The surface that the nanobody covered was largely helical, with exposed nonpolar side chains lying beside acidic ones. It belonged to a MoaB/Mog domain-containing protein from unclassified Thermoplasmatales. All structures and effects described here came from computer prediction, and none was checked by experiment.

Target sequence, possibly a single domain of the protein: MDNDDSGRGIVNAIREKGHRVSGYQIVDDNVDDIKRAVMAGLESSDAVIITGGTGITSRDVTIEAVRSIADFEMTGFSHVFALISFQRIGASAIMSRSTAFIVGRKPVFCLPGSPAGSMLAVSELILDQIDHIHHELGR

Starting nanobody: DVQLQASGGGSVQAGGSLRLSCVASQNTSDLAALGWYRQVPGSQRERVALIIGEILMYAGSVEGRFTISRDNAKNSIYLQMNNLKPEDSAVYYCRAIGEQIYWGQGTQVTVSS

In silico complex, binder last:
């Protein structure tokens, strides 16, 4: 339910900015399933956005899954997202491990499950910088 | 759904000032981000000013001349536009980020030289 709400808002924002959504999946909290879904998404698209699984509970395995296949982490993303999250929710922002990774010269964004949090990242960070990111990755 | 009502546009001579207002249908403290965008015919909307919590950000072309502010008691945001230039002529839109992106209707600002 919450994941569907986040997904609809995100899809609408992507399309409003002129990009195309090539796929949409709901995946279990399982490292292998997440890895497979990310790899499949990267074959058909230039970027992958994941919501959920970025907290500190034992079921939050998204970061571990994507890190295991990533070339490197975009730590600047996590720092900027933490800054703007702190402005919104204060110290509770420390409970999120949201970040971005580069996999095969393509970005994979790992966002919180909350609709407002994921929408903030998409609208103010990802969509604002995605063309620049791809340009840098192509150099 | 969040409804946004923008107002305060108009015509002014270069060097003049205008204050835009935008009233939200829910508490602005519950929204993740609030901002003003503008659009000249034939161009994409461009960000003018943004509030995220206590962070205020401005486009370089308006920095020092425009001020964004928020009054959560009135569920409103404002854009104070000083020292206006003809290049500032555009339709101005307020925008909010919650579970979706919400846009207000535009208000026309026309600055004559």
């Amino acid at each position: 339910m919450d994941n569907d709400d986040s997904g609809r808002g995100i899809v609408n924002a992507i399309r409003e900015k002129g990009h195309r959504v090539s796929g949409y999946q709901i995946v279990d909290d399982n490292v292998d399933d997440i890895k497979r879904a990310v790899m499949a998404g990267l074959e058909s698209s230039d970027a992958v956005i994941i919501t959920g699984g970025t907290g500190i509970t034992s079921r939050d395995v998204t970061i571990e899954a994507v890190r295991s296949i990533a070339d490197f982490e975009m730590t600047g993303f996590s720092h900027v997202f933490a800054l703007i999250s702190f402005q919104r929710i204060g110290a509770s922002a420390i409970m999120s491990r949201s970040t971005a990774f580069i996999v095969g010269r393509k970005p994979v964004f790992c966002l919180p499950g909350s609709p407002a949090g994921s929408m903030l990242a998409v609208s103010e960070l990802i969509l604002d910088q995605i063309d620049h990111i791809h340009h840098e990755l192509g150099r | 759904d969040v409804q946004l009502q923008a107002s305060g546009g108009g015509s002014v001579q270069a060097g003049g000032s205008l204050r835009l207002s935008c009233v939200a249908s829910q508490n602005t403290s519950d929204l993740a981000a609030l901002g003003w965008y503008r659009q000249v015919p034939g161009s994409q909307r461009e960000r003018v000013a943004l509030i995220i919590g206590e962070i205020l950000m401005y486009a370089g072309s308006v920095e020092g001349r425009f001020t964004i502010s928020r009054d959560n008691a009135k569920n409103s945001i404002y854009l104070q536009m000083n020292n206006l230039k003809p290049e500032d002529s555009a339709v101005y839109y307020c925008r909010a980020i919650g579970e979706q992106i919400y846009w207000g209707q535009g208000t026309q600002v026309t600055v004559s030289s």

Numbering ran sequentially along each chain and followed no antibody scheme. In the starting model, binder R47 formed salt bridges with target E124 and D128, and binder R95 paired with the same glutamate. The three CDR loops supplied mostly nonpolar contacts. Each mutant was built on the current lead, initially this starting design, and compared with it.

The first mutant, A32K/L50Y/I52L/I97L, changed side chains that rested on target L120, E124, I84 and M119, respectively. Predicted affinity fell sharply, and the edits were dropped. No reliable binding geometry emerged. A charge beside a leucine and a ring in place of L50 may both have fitted poorly, but no single edit could be blamed.

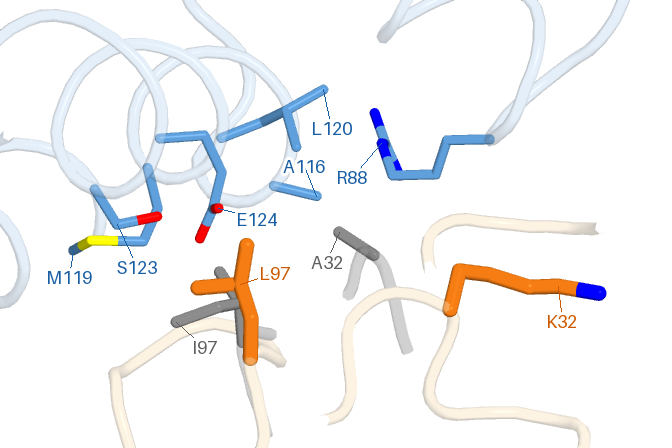
I97L and A32K near target R88, M119 and L120, with old side chains gray, new ones orange and target residues blue. Only one of the repeated predictions is pictured each time, with dashes for its possible hydrogen bonds; a bond that most other predictions lack is treated as absent in the text.

L50R/I52M replaced the CDR2 residues lying against target E124 and I84. The pair was predicted to destabilize the complex severely and was discarded. The mutant could not be placed with confidence. Arginine might seem a natural partner for E124, but binder R47 and R95 already served that glutamate, and another cation may have crowded them.

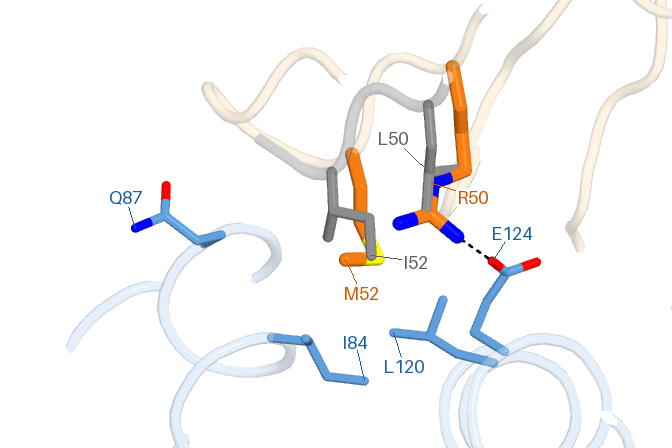
I52M and L50R near target I84, Q87, L120 and E124.

A32Y put an aromatic ring where a CDR1 methyl group had met target L120. It was expected to hurt binding, so alanine stayed. The pose was uncertain, though a tyrosine could plausibly have been too large for the site.

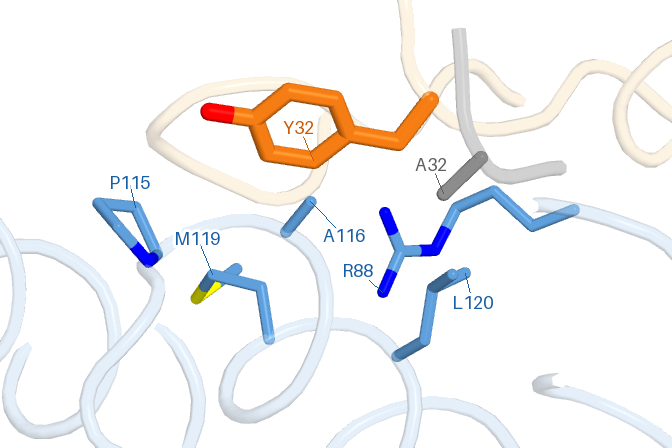
A32Y near target R88, A116 and L120.

In L50I/I55K, the outgoing leucine had touched target E124, and the outgoing isoleucine target L83 and Q87. Predicted affinity fell, and neither edit was kept. With no trustworthy pose to inspect, one could only suspect that lysine's charge was a poor match for the neighborhood of L83.

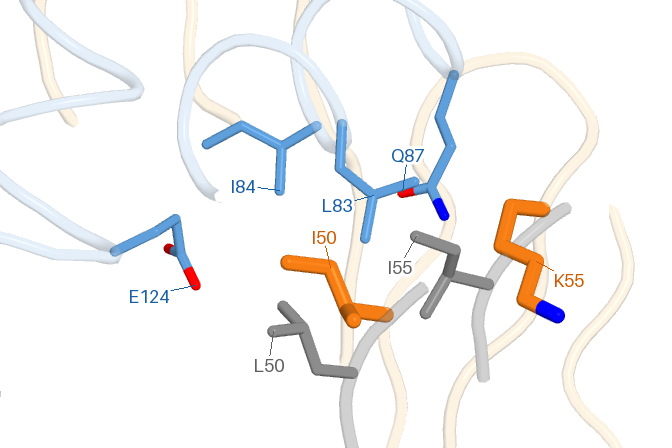
I55K and L50I near target L83, Q87 and E124.

A32I offered target L120 a branched hydrocarbon in place of alanine's methyl group. The predicted loss of affinity was large, and the lead was unchanged. Again the binding geometry was unresolved. Isoleucine fared worse than the bigger tyrosine, so size alone could not account for this position.

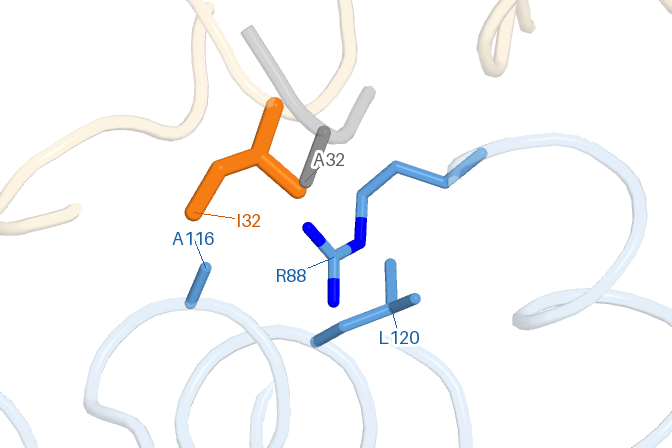
A32I near target R88, A116 and L120.

L50T/I55L altered the leucine next to target E124 and the isoleucine on target L83 and Q87. It was predicted to stabilize the complex and became the current lead. T50 only grazed E124, while L55 lay against Q87. Elsewhere, binder I52 gained contact with Q87, and binder I97 with target S123. A smaller, polar residue beside the glutamate may have let the loops settle, although the two edits were not tested apart.

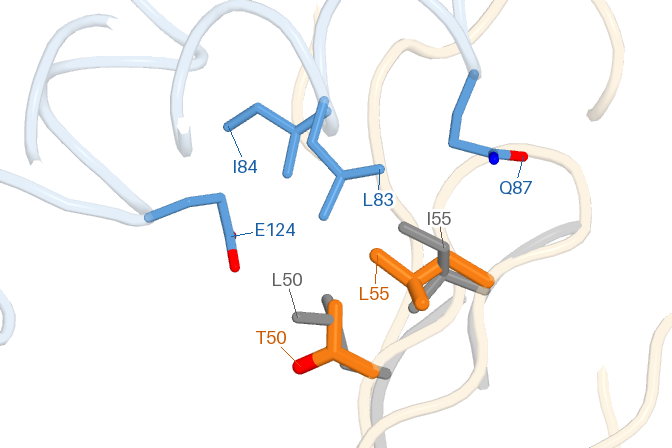
I55L and L50T near target L83, Q87 and E124.

Next came A32N/A33D/G53L/I97Q. In the current lead, A32 rested on target R88 and I97 on target M119 and S123, while A33 brushed target L120 and E124, and G53 brushed target Q87. The combination was expected to hurt binding badly and was set aside. It yielded no dependable pose. Possible causes included an aspartate near E124, bulk in place of glycine and a polar amide against M119.

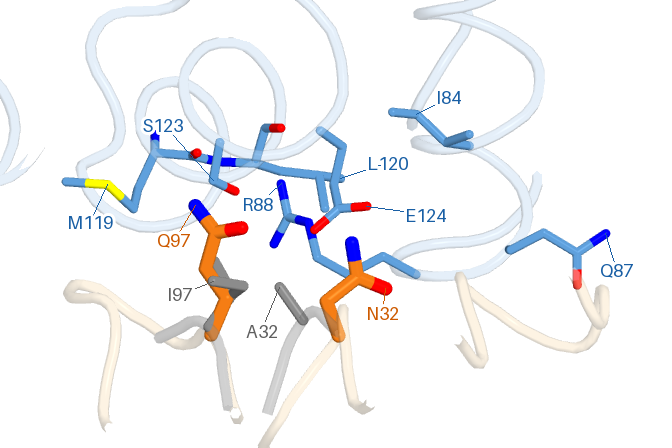
A32N and I97Q, laid onto the earlier design's pose, near target R88, M119 and L120.

I97Y/G98W/Q100D/I101N rewrote much of CDR3. Both isoleucines had lain on target M119 and S123, with I101 also reaching target A13. G98 had skimmed target P115, A116 and M119, and Q100 target R8, N12 and M119. Predicted affinity dropped steeply, and the lead stood. The model found no convincing arrangement, perhaps because large rings and polar groups had displaced a compact nonpolar surface.

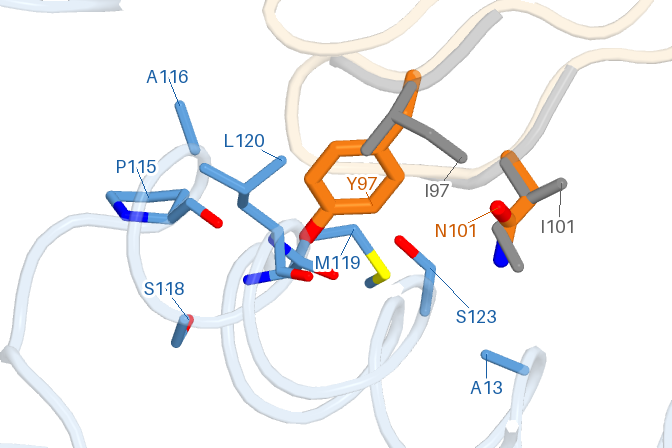
I97Y and I101N, laid onto the earlier design's pose, near target A13, M119 and S123.

I97V trimmed one carbon from the side chain on target M119 and S123. Predicted affinity rose, and the edit was carried forward. Valine kept both contacts, while binder A33 and I52 now met target E124 and binder L55 reached target L83. The shorter branch probably let neighboring residues sit closer. This was consistent with the losses of mutants carrying leucine, glutamine or tyrosine here, though those all had other edits.

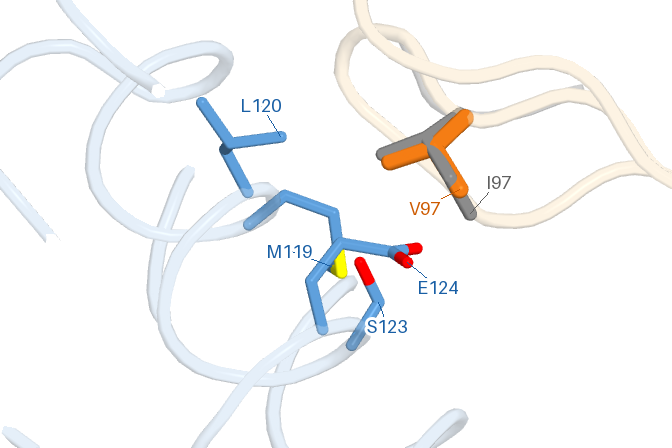
I97V near target M119, L120 and S123.

A32V/E54K/E99M/Q100F involved all three loops. A32 had touched target R88, E54 had hydrogen-bonded to the backbone of target Q87, E99 had rested on target P115, and Q100 had lightly met target M119. The set was expected to help binding, and it became the current lead.

V32 now contacted target R88, A116 and L120, and K54 bonded to Q87 backbone to backbone. M99 lay on target D5 and P115, and F100 spread over target R8, G9 and N12. Binder I52 gained R88 and L120 but left Q87, and binder L55 left L83. Broader nonpolar coverage and removal of an acid near D5 were likely contributors, but no edit could claim the gain alone. The contacts did not explain why valine was accommodated at 32 when isoleucine, in an earlier background, had not been.

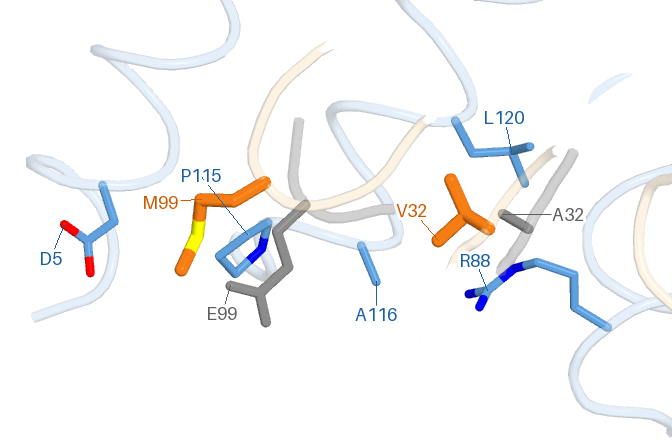
E99M and A32V near target D5, P115, R88 and L120.

G53Y added a ring to a CDR2 position that had made only glancing contact with target Q87 and R88. It was predicted to destabilize the complex greatly, so glycine remained. The tyrosine did lie against Q87, but binder K54 lost its backbone hydrogen bond to that residue and binder I52 lost target E124. The loop probably needed glycine's small size or flexibility, as the earlier mutant containing G53L had also suggested.

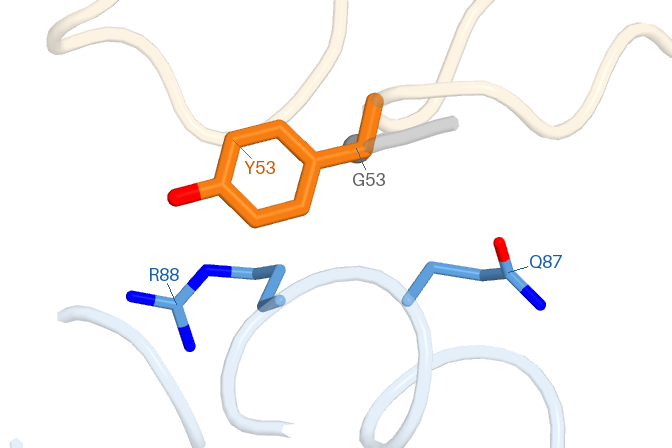
G53Y beside target Q87 and R88.

G98D/M99E introduced acids where glycine had skimmed target M119 and methionine had covered target D5 and P115. Predicted affinity fell, and the pair was rejected. D98 made only faint contact with P115 and M119, E99 sat close to the like-charged D5, and binder W103 stopped resting on target E16. Charge repulsion and lost nonpolar contact were the likely costs.

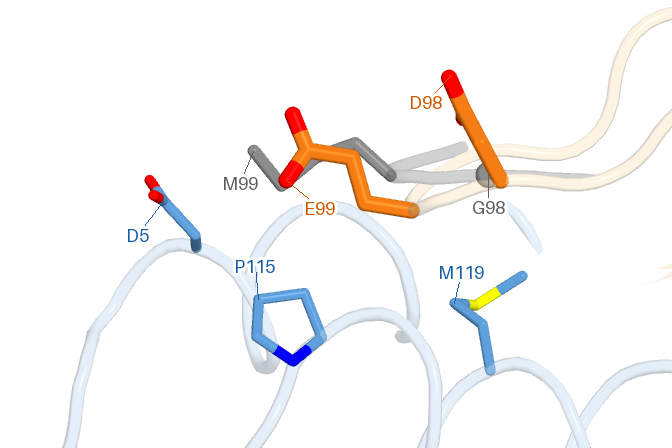
M99E and G98D near target D5, P115 and M119.

I52L/F100Y changed an isoleucine touching target I84, R88, L120 and E124, and a phenylalanine on target R8, G9 and N12. These edits were expected to hurt binding and were not retained. L52 kept only I84 and E124, and Y100 lost R8. Both substitutions were chemically conservative, yet a shifted branch and an added hydroxyl apparently loosened the fit.

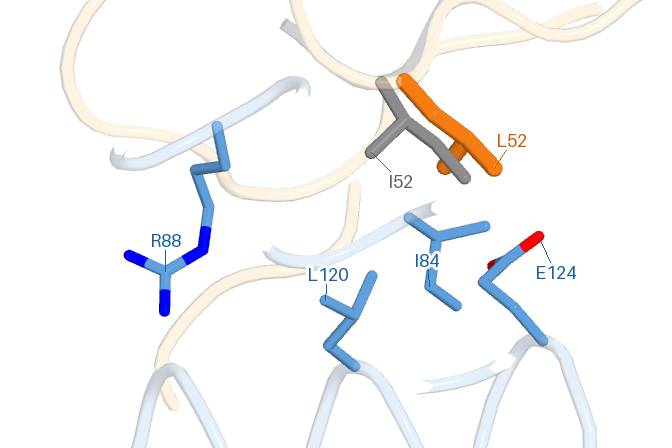
I52L near target I84, R88, L120 and E124.

I101T placed a smaller, polar side chain where isoleucine had lain on target A13 and S123. The complex was predicted to be less stable, and isoleucine was kept. Threonine merely brushed target A13, E16 and M119, suggesting that it was too short or too polar to fill the site.

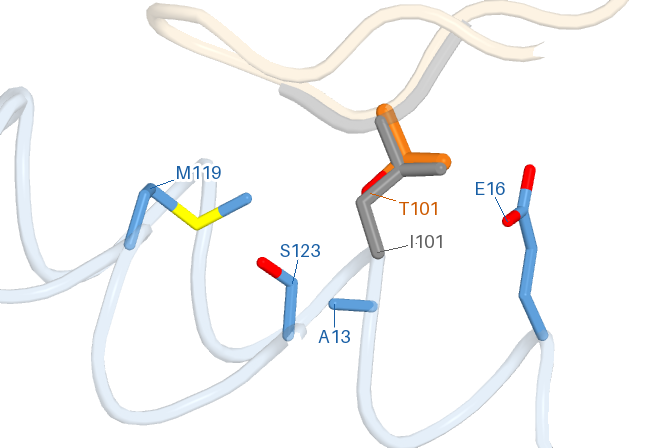
I101T near target A13, E16, M119 and S123.

A33W/I101T combined that edit with a replacement of the alanine against target E124. Predicted affinity fell heavily, and the lead was left as it was. No credible pose was obtained. Because the loss exceeded that of I101T alone, the tryptophan probably added a penalty of its own, perhaps by crowding E124.

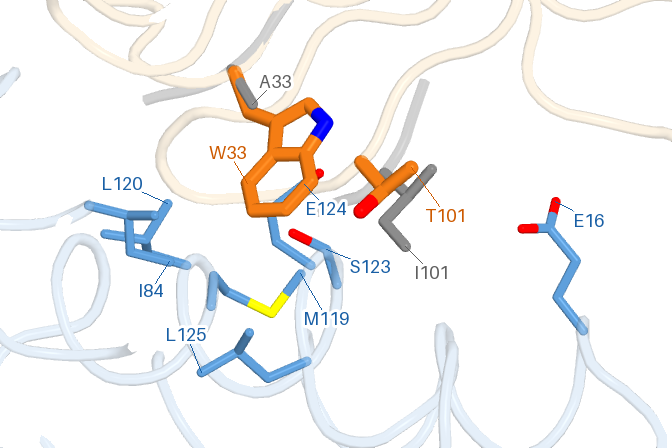
I101T and A33W, laid onto the earlier design's pose, near target M119, L120, S123 and E124.

The best design overall therefore carried A32V/L50T/E54K/I55L/I97V/E99M/Q100F. Its predicted affinity was far above that of the start, although its modelled interface was only moderately confident.

Final nanobody: DVQLQASGGGSVQAGGSLRLSCVASQNTSDLVALGWYRQVPGSQRERVATIIGKLLMYAGSVEGRFTISRDNAKNSIYLQMNNLKPEDSAVYYCRAVGMFIYWGQGTQVTVSS

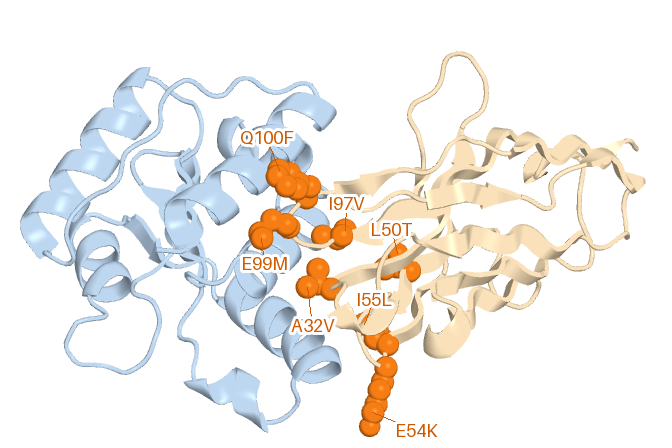
The whole final complex, with the target pale blue, the binder pale orange and side chains that differ from the start as orange spheres.

Taken together, the predictions favored closely fitted nonpolar side chains around a set of polar anchors. The anchors, never themselves varied, were binder R47 and R95 on the acidic patch of target E124 and D128, and binder W103 hydrogen-bonded to target E16. A backbone hydrogen bond from binder position 54 held target Q87.

Around them, the preferred binder had V32 and I52 over target R88 and L120, V97 on target M119 and S123, and I101 on target A13 and S123. As parts of combined edits, a small polar T50, aliphatic L55, uncharged M99 and aromatic F100 were also favored. The predictions argued against bulk at binder positions 33 and 53, anything longer than valine at 32 or 97, acids at 98 and 99 near target D5, and a polar residue at 101.